User: The target is the (S)-ureidoglycine aminohydrolase cupin domain-containing protein from Mesangiospermae: MFVWGCSPGKYQLKFDAQETCYLLRGKVKVYRKNSSEMISEFGAGDLVILPEGLSCTWDVSVAVDKHYKFESSSSS

The starting binder is an antibody Fv: VH: QVQLVQSGAEVKKPGASVKVSCKASGYTFTDYGINWMRQAPGQGLEWMGWIGSKSGDTTYADKFQGRVTFTLDTSISTAYMELSRLRSDDTAVYYCARQDDSGYGYFAYWGQGTLVTVSS VL: DVVMTQSPLSLPVTLGQPASISCRSSQSLVDPYGKNYLHWYLQKPGQSPQLLIYLASNRASGVPDRFSGSGSGTDFTLKISRVEAEDVGVYYCMQGLKEPYTFGQGTKLEIK

Folding the sequences together gives this model.
Amino acid sequence: MFVWGCSPGKYQLKFDAQETCYLLRGKVKVYRKNSSEMISEFGAGDLVILPEGLSCTWDVSVAVDKHYKFESSSSS
Amino acid sequence: QVQLVQSGAEVKKPGASVKVSCKASGYTFTDYGINWMRQAPGQGLEWMGWIGSKSGDTTYADKFQGRVTFTLDTSISTAYMELSRLRSDDTAVYYCARQDDSGYGYFAYWGQGTLVTVSS
Amino acid sequence: DVVMTQSPLSLPVTLGQPASISCRSSQSLVDPYGKNYLHWYLQKPGQSPQLLIYLASNRASGVPDRFSGSGSGTDFTLKISRVEAEDVGVYYCMQGLKEPYTFGQGTKLEIK
């Protein structure tokens, strides 16, 4: 279990592995890279699965604190 | 090999507009977005925004919102930047740069730059 | 906006000697995977910027191995193990994590 946080703003993120995350705080709209296509929106209390290989923009309106874990491409 | 070739230098009066072109070759144009930067004489670099080369979606840095427009002509693999209501402090070299392959926010490929001079 | 602060702003170096440039960000540049979205460019006189280092420590294609990058979070360093005449120019760090993308002020490297 990992922790990560960020202030409000737009972030360019690449998910190299599937991520399951739980937002303790925050409000986020997720857009595909190079696009205005919103693919997800989530906030505090949400459990979110972010697929491996996702390249996206996180539009953060409320500062994020999240706990997360990865699903390895190698089974464990 | 990836190449970005920009239009030639421009001299403009305050209040005019300028449109800079950026022609791409050596890759599939619609796979990577185009970012625009500028550099005033003797100054550092400033990001102006980007355009998605497939979707045409744009993001403009707040400083330029309302004055800058990014467009595309995908039939000739070309991106354009138009800056309106020019002021003398818009004198700068303007660069286009291609988005990196993986989305990590770096630019390996830059145009040669276009000097725009705004003087009365 | 993420503020990028370079030090020194002027760097005279004797040919063949090492050089080191510091870059500090006002916010962490690390993503959940431990990647640092900090990139280094060299702008030689009269030229466009050229990418030297991406993700803090990876050399771009064609960049000599005398260039190395290190650091994490908010503190980053570019090192040149032996300065050559071709290394003259202005070095910029840039963060690519949070829009707007922002550059340091530049470090002008000169041979003394």

Where does it sit?

Model: VL lies against the target's strand from Lys10 to Phe15 and the aromatic residues Trp4, Tyr68 and Phe70. VH reaches target Lys14, Asp16 and the Asn34 loop. Numbering is sequential along each chain. These contacts and all outcomes are computed rather than measured, so real binding may differ.

User: With the start as the reference, what do VH Asp57Leu and VL Lys35Tyr do?

Model: The mutant ranks worse. VH Asp57 hydrogen-bonds to target Ser36, and VL Lys35 forms a salt bridge with target Asp16. The new pose is uncertain, but leucine lacks a polar side chain and tyrosine lacks the charge, so either may hurt.

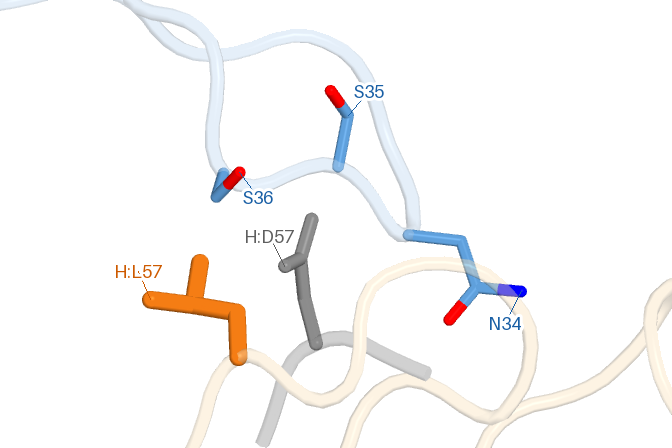
VH Asp57Leu, old side chain gray and new orange, beside target Asn34, Ser35 and Ser36 in blue. Here and below, any dashes link polar atoms that lie close in one sampled model; a bond that most other predictions lack is treated as absent in the text.

User: What about VH Ser55Gly, VH Ser102Lys and VL Tyr33Lys?

Model: They rank about level, and the reference stays. VH Ser55 bonds to the target's Asn34 backbone, VH Ser102 only grazes the surface, and VL Tyr33 rests against target Phe15 and Phe70. Without a reliable new pose, the tolerance is unexplained.

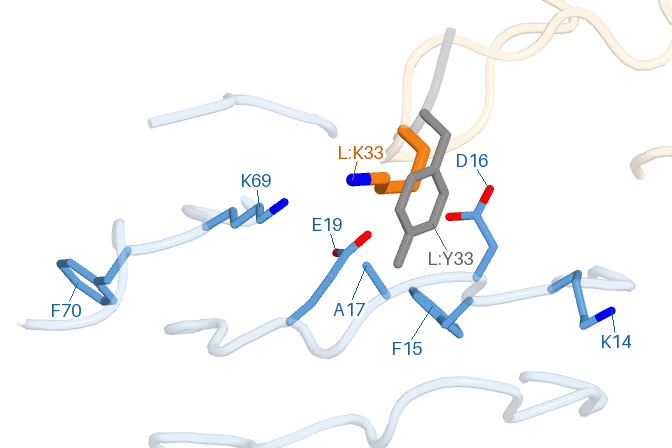
VL Tyr33Lys near target Phe15, Asp16 and Phe70.

User: And VH Ser102Arg with VL Lys35Tyr?

Model: The calculation disfavors them. The placement is unclear, but tyrosine again cannot form the salt bridge to target Asp16, and arginine may be repelled by target Lys14 and Lys33.

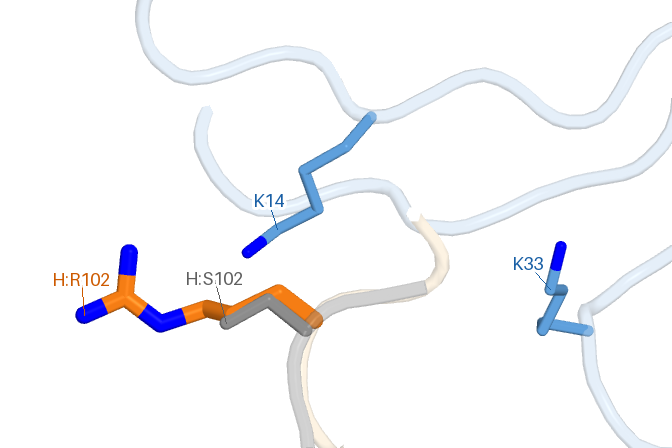
VH Ser102Arg near target Lys14 and Lys33.

User: How do VH Ser102Glu, VL Pro32Met and VL Lys98Thr fare?

Model: They are predicted to impair binding. VL Pro32 fits against target Trp4 and Tyr68, while VL Lys98 lies along target Tyr11 and bonds to Ser7 and the Pro8 backbone. Threonine may be too short for that, though no dependable pose emerges and no change is isolated.

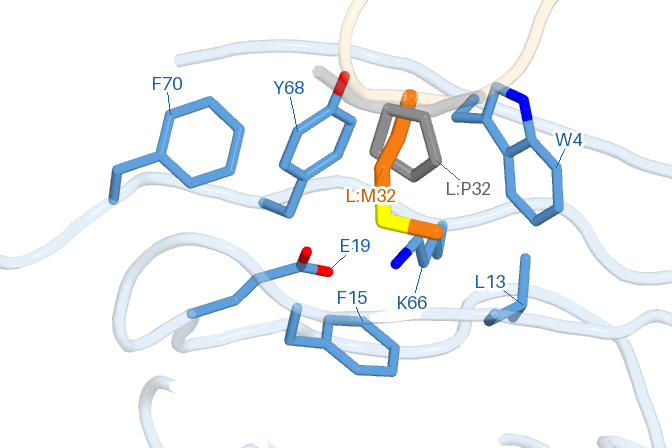
VL Pro32Met beside target Trp4 and Tyr68.

User: What of VH Gly33Gln with VL Leu97Phe?

Model: This mutant ranks better and becomes the reference. In CDR-L3, phenylalanine keeps leucine's contact with target Tyr11 and its backbone bond to Gln12. In CDR-H1, glutamine only brushes target Asn34, as glycine does. Aromatic packing may help, but the contacts do not show which change matters.

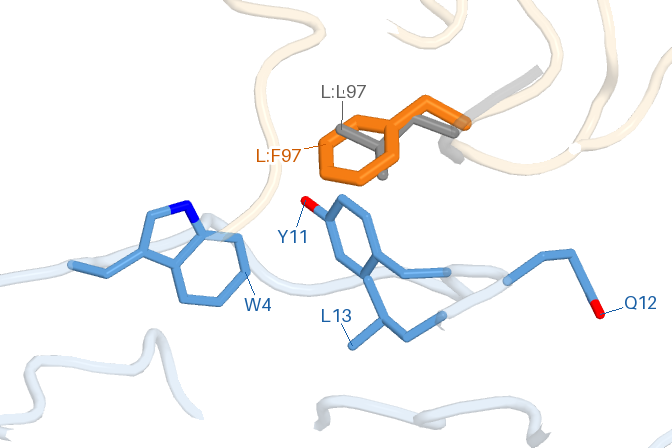
VL Leu97Phe beside target Tyr11 and Gln12.

User: And VH Ser55Asp with VL Pro32Gln?

Model: The ranking is essentially unchanged, so neither is kept. Aspartate turns a light touch into packing on target Ser35 and bonds to Ser36. Glutamine retains the packing on target Trp4 and Tyr68 and bonds to Glu19 and Lys66. Lost bonds from the VL backbone to target Trp4 and Tyr68 may offset these gains.

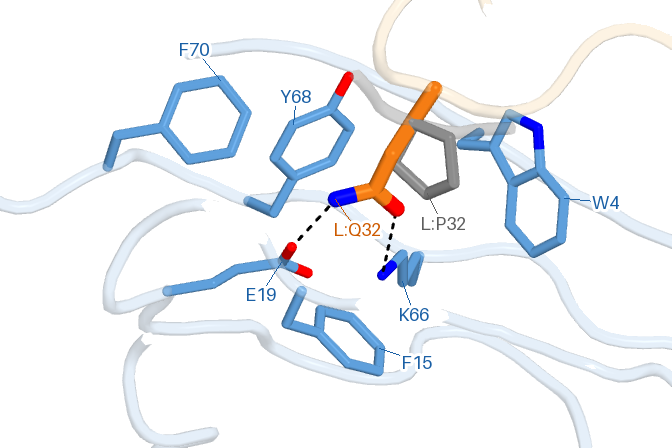
VL Pro32Gln among target Trp4, Glu19, Lys66 and Tyr68.

User: What happens with VH Asp57Leu and VL Lys98Asp?

Model: By the model, this mutant is far less likely to bind, and its pose is unresolved. Leucine cannot make side-chain bonds to target Ser36, and a short acid probably cannot reproduce lysine's reach along target Tyr11 to Ser7.

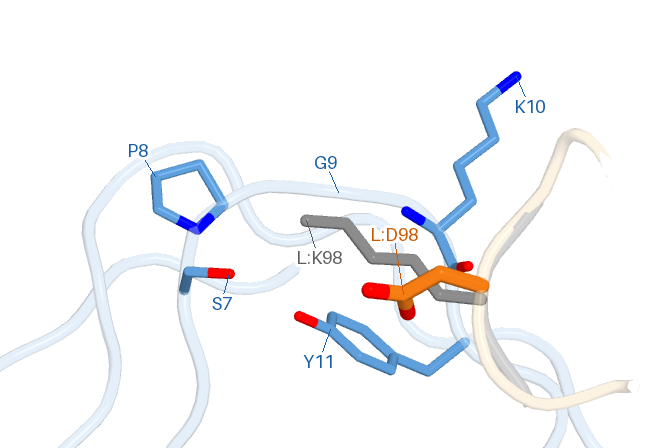
VL Lys98Asp, overlaid on the reference pose, near target Ser7, Pro8 and Tyr11.

User: How about VL Tyr33Ile and VL Lys98Tyr?

Model: They are inferior by the score. Isoleucine may fit less well where tyrosine meets target Phe15 and Phe70, and replacing lysine probably costs its bonds to target Ser7 and Pro8. The new contacts are uncertain.

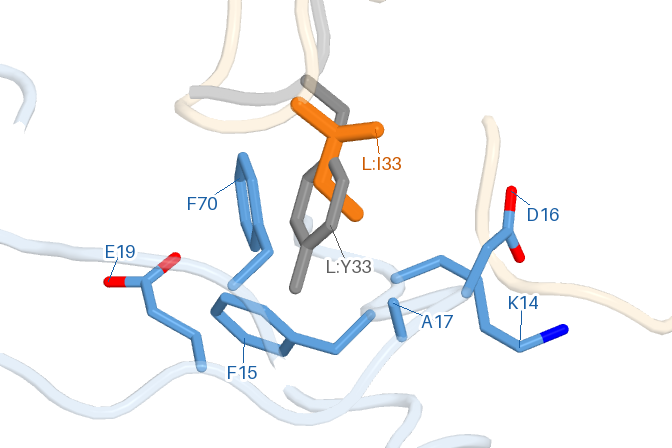
VL Tyr33Ile near target Phe15, Ala17 and Phe70.

User: And VH Ser102Leu with VL Phe97Tyr?

Model: The pair ranks worse, with no trustworthy pose. In the reference, the VH Ser102 backbone bonds to target Ser55 and VL Phe97 meets target Tyr11. Both replacements could in principle keep these contacts, so the cause is unclear.

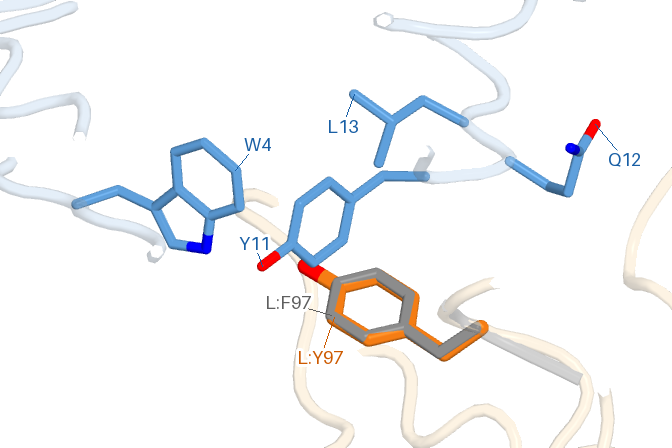
VL Phe97Tyr near target Trp4, Tyr11 and Leu13.

User: What do VH Ser55Pro, VH Tyr104Arg and VL Lys98Phe do?

Model: The calculation strongly disfavors them and cannot place the mutant reliably. Arginine puts a positive charge where tyrosine lies against target Lys14, phenylalanine cannot make lysine's bonds to target Ser7 and Pro8, and proline may distort CDR-H2 near target Asn34.

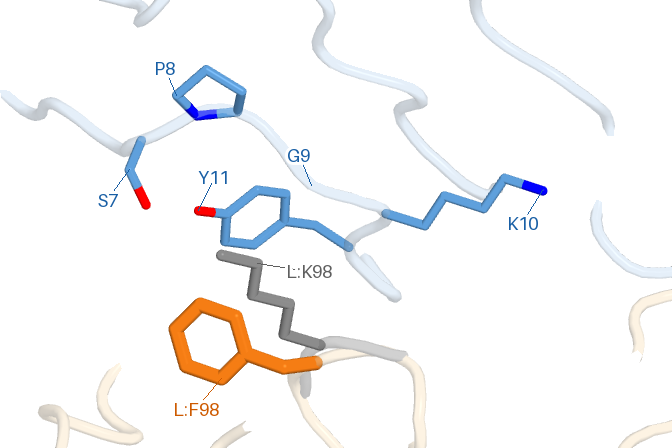
VL Lys98Phe near target Ser7, Pro8 and Tyr11.

User: What about VH Gln33Leu, VL Phe97Val and VL Glu99Asn?

Model: This mutant ranks far worse. VH Gln33 hardly engages the target, but VL Phe97 and Glu99 pair backbone to backbone with target Gln12 and Lys10. Smaller side chains may support that pairing poorly, although the new geometry is uncertain.

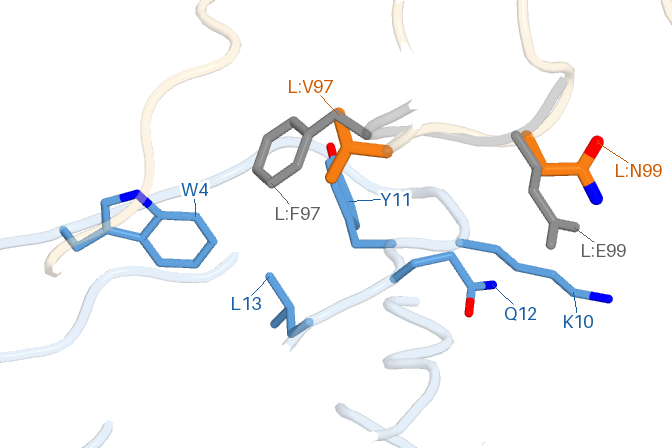
VL Phe97Val and Glu99Asn, overlaid on the reference pose, beside target Lys10, Tyr11 and Gln12.

User: And VL Pro32Asn with VL Phe97Ile?

Model: Binding is predicted to weaken. With no clear pose, one inference is that asparagine loosens CDR-L1 beside target Trp4 and Tyr68. Another is that branched isoleucine covers target Tyr11 less well than a ring.

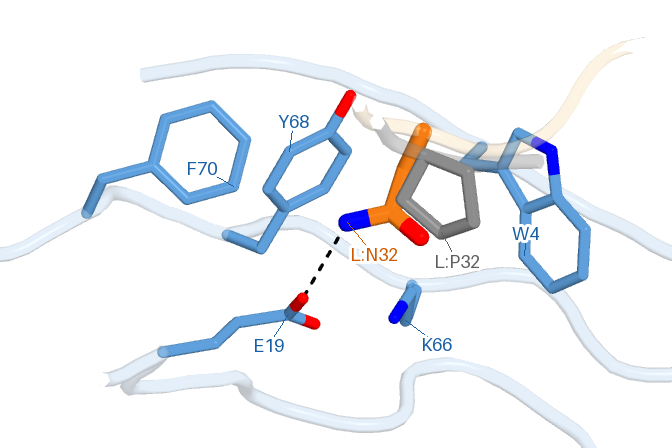
VL Pro32Asn near target Trp4 and Tyr68.

User: How do VH Gln99Asp, VL Tyr33Met and VL Glu99Tyr fare?

Model: They are predicted to improve binding, and all enter the reference. VH Gln99 has no stable partner, whereas aspartate forms a salt bridge with target Lys33. Methionine keeps the packing on target Phe15 and Phe70 but loses the Ala17 bond. VL Tyr99 keeps the pairing with target Lys10 but loses the Gln12 bond. The CDR-H3 backbone also gains bonds to target Gln12 and Lys14, so the salt bridge is only one plausible contributor.

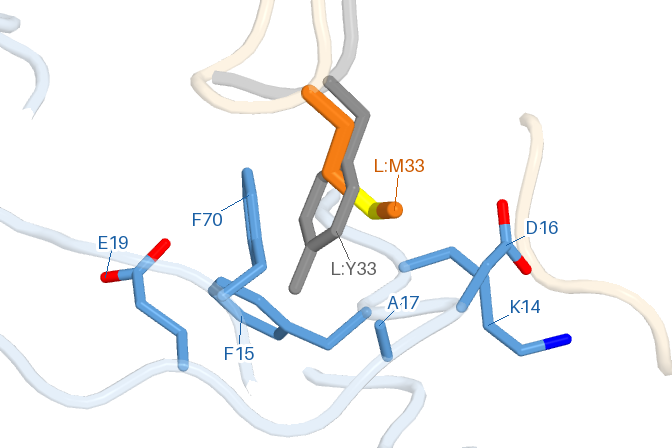
VL Tyr33Met beside target Phe15, Asp16 and Phe70.

User: What of VH Lys54His with VL Tyr37Leu?

Model: The mutant is inferior by the score. Histidine loses lysine's faint contact with target Asn34. VL Tyr37 rests on target Gln12 and bonds to the Lys14 backbone, whereas leucine only skims Gln12. VH Thr30 also loses its bond to target Asn34, which may contribute.

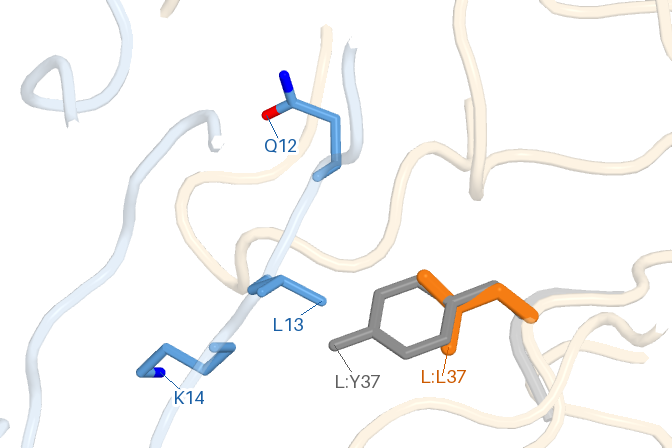
VL Tyr37Leu near target Gln12 and Lys14.

User: And VH Gln33Thr, VL Lys98Gln and VL Tyr99Asp?

Model: These rank worse. Threonine keeps contact with target Asn34 but not Lys33, and glutamine stays on target Tyr11 without lysine's bonds to Ser7 and Pro8. Aspartate adds a bond to target Gln12, but the gains apparently fall short, as VH backbone bonds to target Asn34 and Gln12 also disappear.

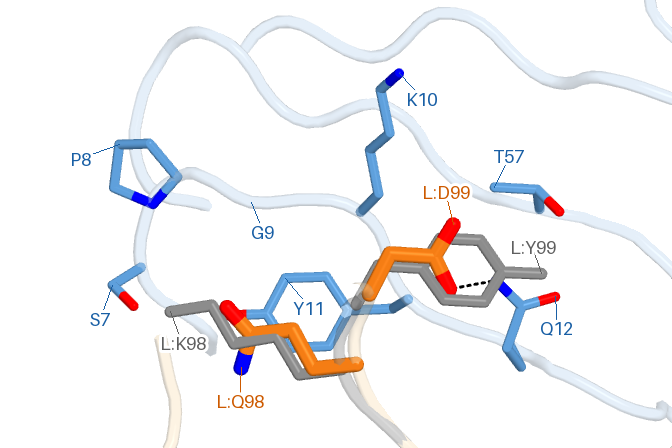
VL Lys98Gln and Tyr99Asp near target Ser7, Lys10, Tyr11 and Gln12.

User: What happens with VH Ser102Glu and VL Tyr37Asn?

Model: The mutant ranks far better and becomes the reference. Glutamate keeps the backbone bond to target Lys14 and may suit its charge, though no salt bridge appears. Asparagine gives up tyrosine's contacts with target Gln12 and Lys14, while VH Asp31, Ser53 and Lys54 gain bonds to target Asn34. The Fv may settle better on that loop, but neither change earns sole credit.

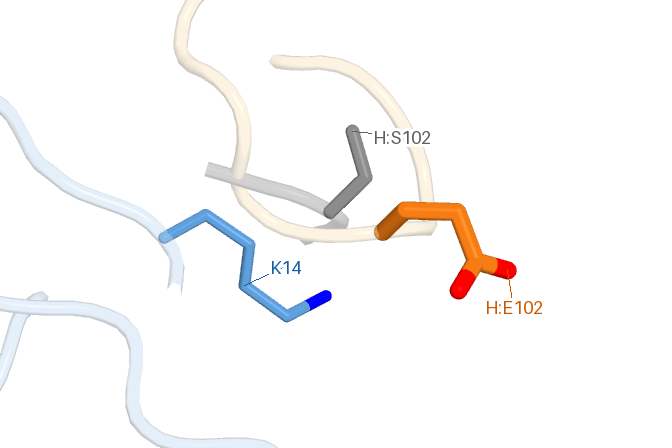
VH Ser102Glu beside target Lys14.

User: And VH Gly52Ser with VH Tyr104Ile?

Model: The model finds this mutant less likely to bind. Serine, like glycine, only grazes target Asn34. Isoleucine loses tyrosine's packing on target Lys14 and its bond to Asp16. That may explain the decline, along with lost CDR-H1 backbone bonds to target Asn34.

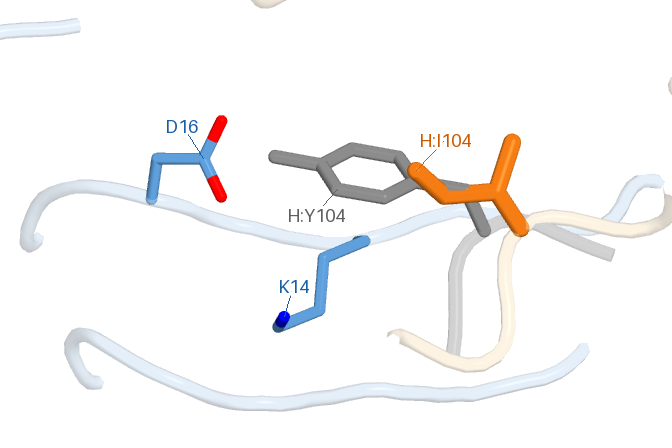
VH Tyr104Ile near target Lys14 and Asp16.

User: Which design ranks best overall?

Model: It carries VH Gly33Gln, Gln99Asp and Ser102Glu with VL Tyr33Met, Tyr37Asn, Leu97Phe and Glu99Tyr, and ranks far better than the start: VH: QVQLVQSGAEVKKPGASVKVSCKASGYTFTDYQINWMRQAPGQGLEWMGWIGSKSGDTTYADKFQGRVTFTLDTSISTAYMELSRLRSDDTAVYYCARDDDEGYGYFAYWGQGTLVTVSS VL: DVVMTQSPLSLPVTLGQPASISCRSSQSLVDPMGKNNLHWYLQKPGQSPQLLIYLASNRASGVPDRFSGSGSGTDFTLKISRVEAEDVGVYYCMQGFKYPYTFGQGTKLEIK

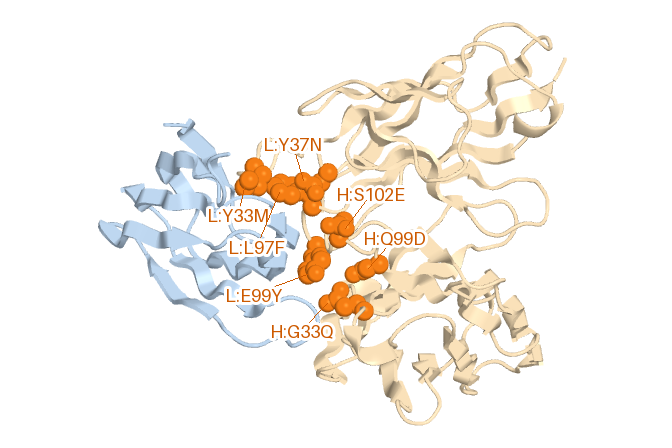
The final complex, target pale blue and binder pale orange, with side chains that differ from the start as orange spheres.

User: What does this target want from a binder?

Model: In VL, the predictions favor backbone pairing with target Lys10 and Gln12 through aromatic VL Phe97 and Tyr99, with VL Lys98 reaching target Ser7. Nonpolar VL Pro32 and Met33 cover the target's aromatic patch, and VL Lys35 pairs with target Asp16.

In VH, they favor acidic Asp99 and Glu102 near the target's lysines, Tyr104 against target Lys14 and Asp16, and hydrogen bonds from CDR-H1 and CDR-H2, including Asp57, to the target's Asn34 loop.

They disfavor mutants that replace VL Lys98, VL Lys35, VH Asp57 or VH Tyr104, or put valine, isoleucine or tyrosine at VL 97. Because the changes come in groups, each single-position preference remains an inference.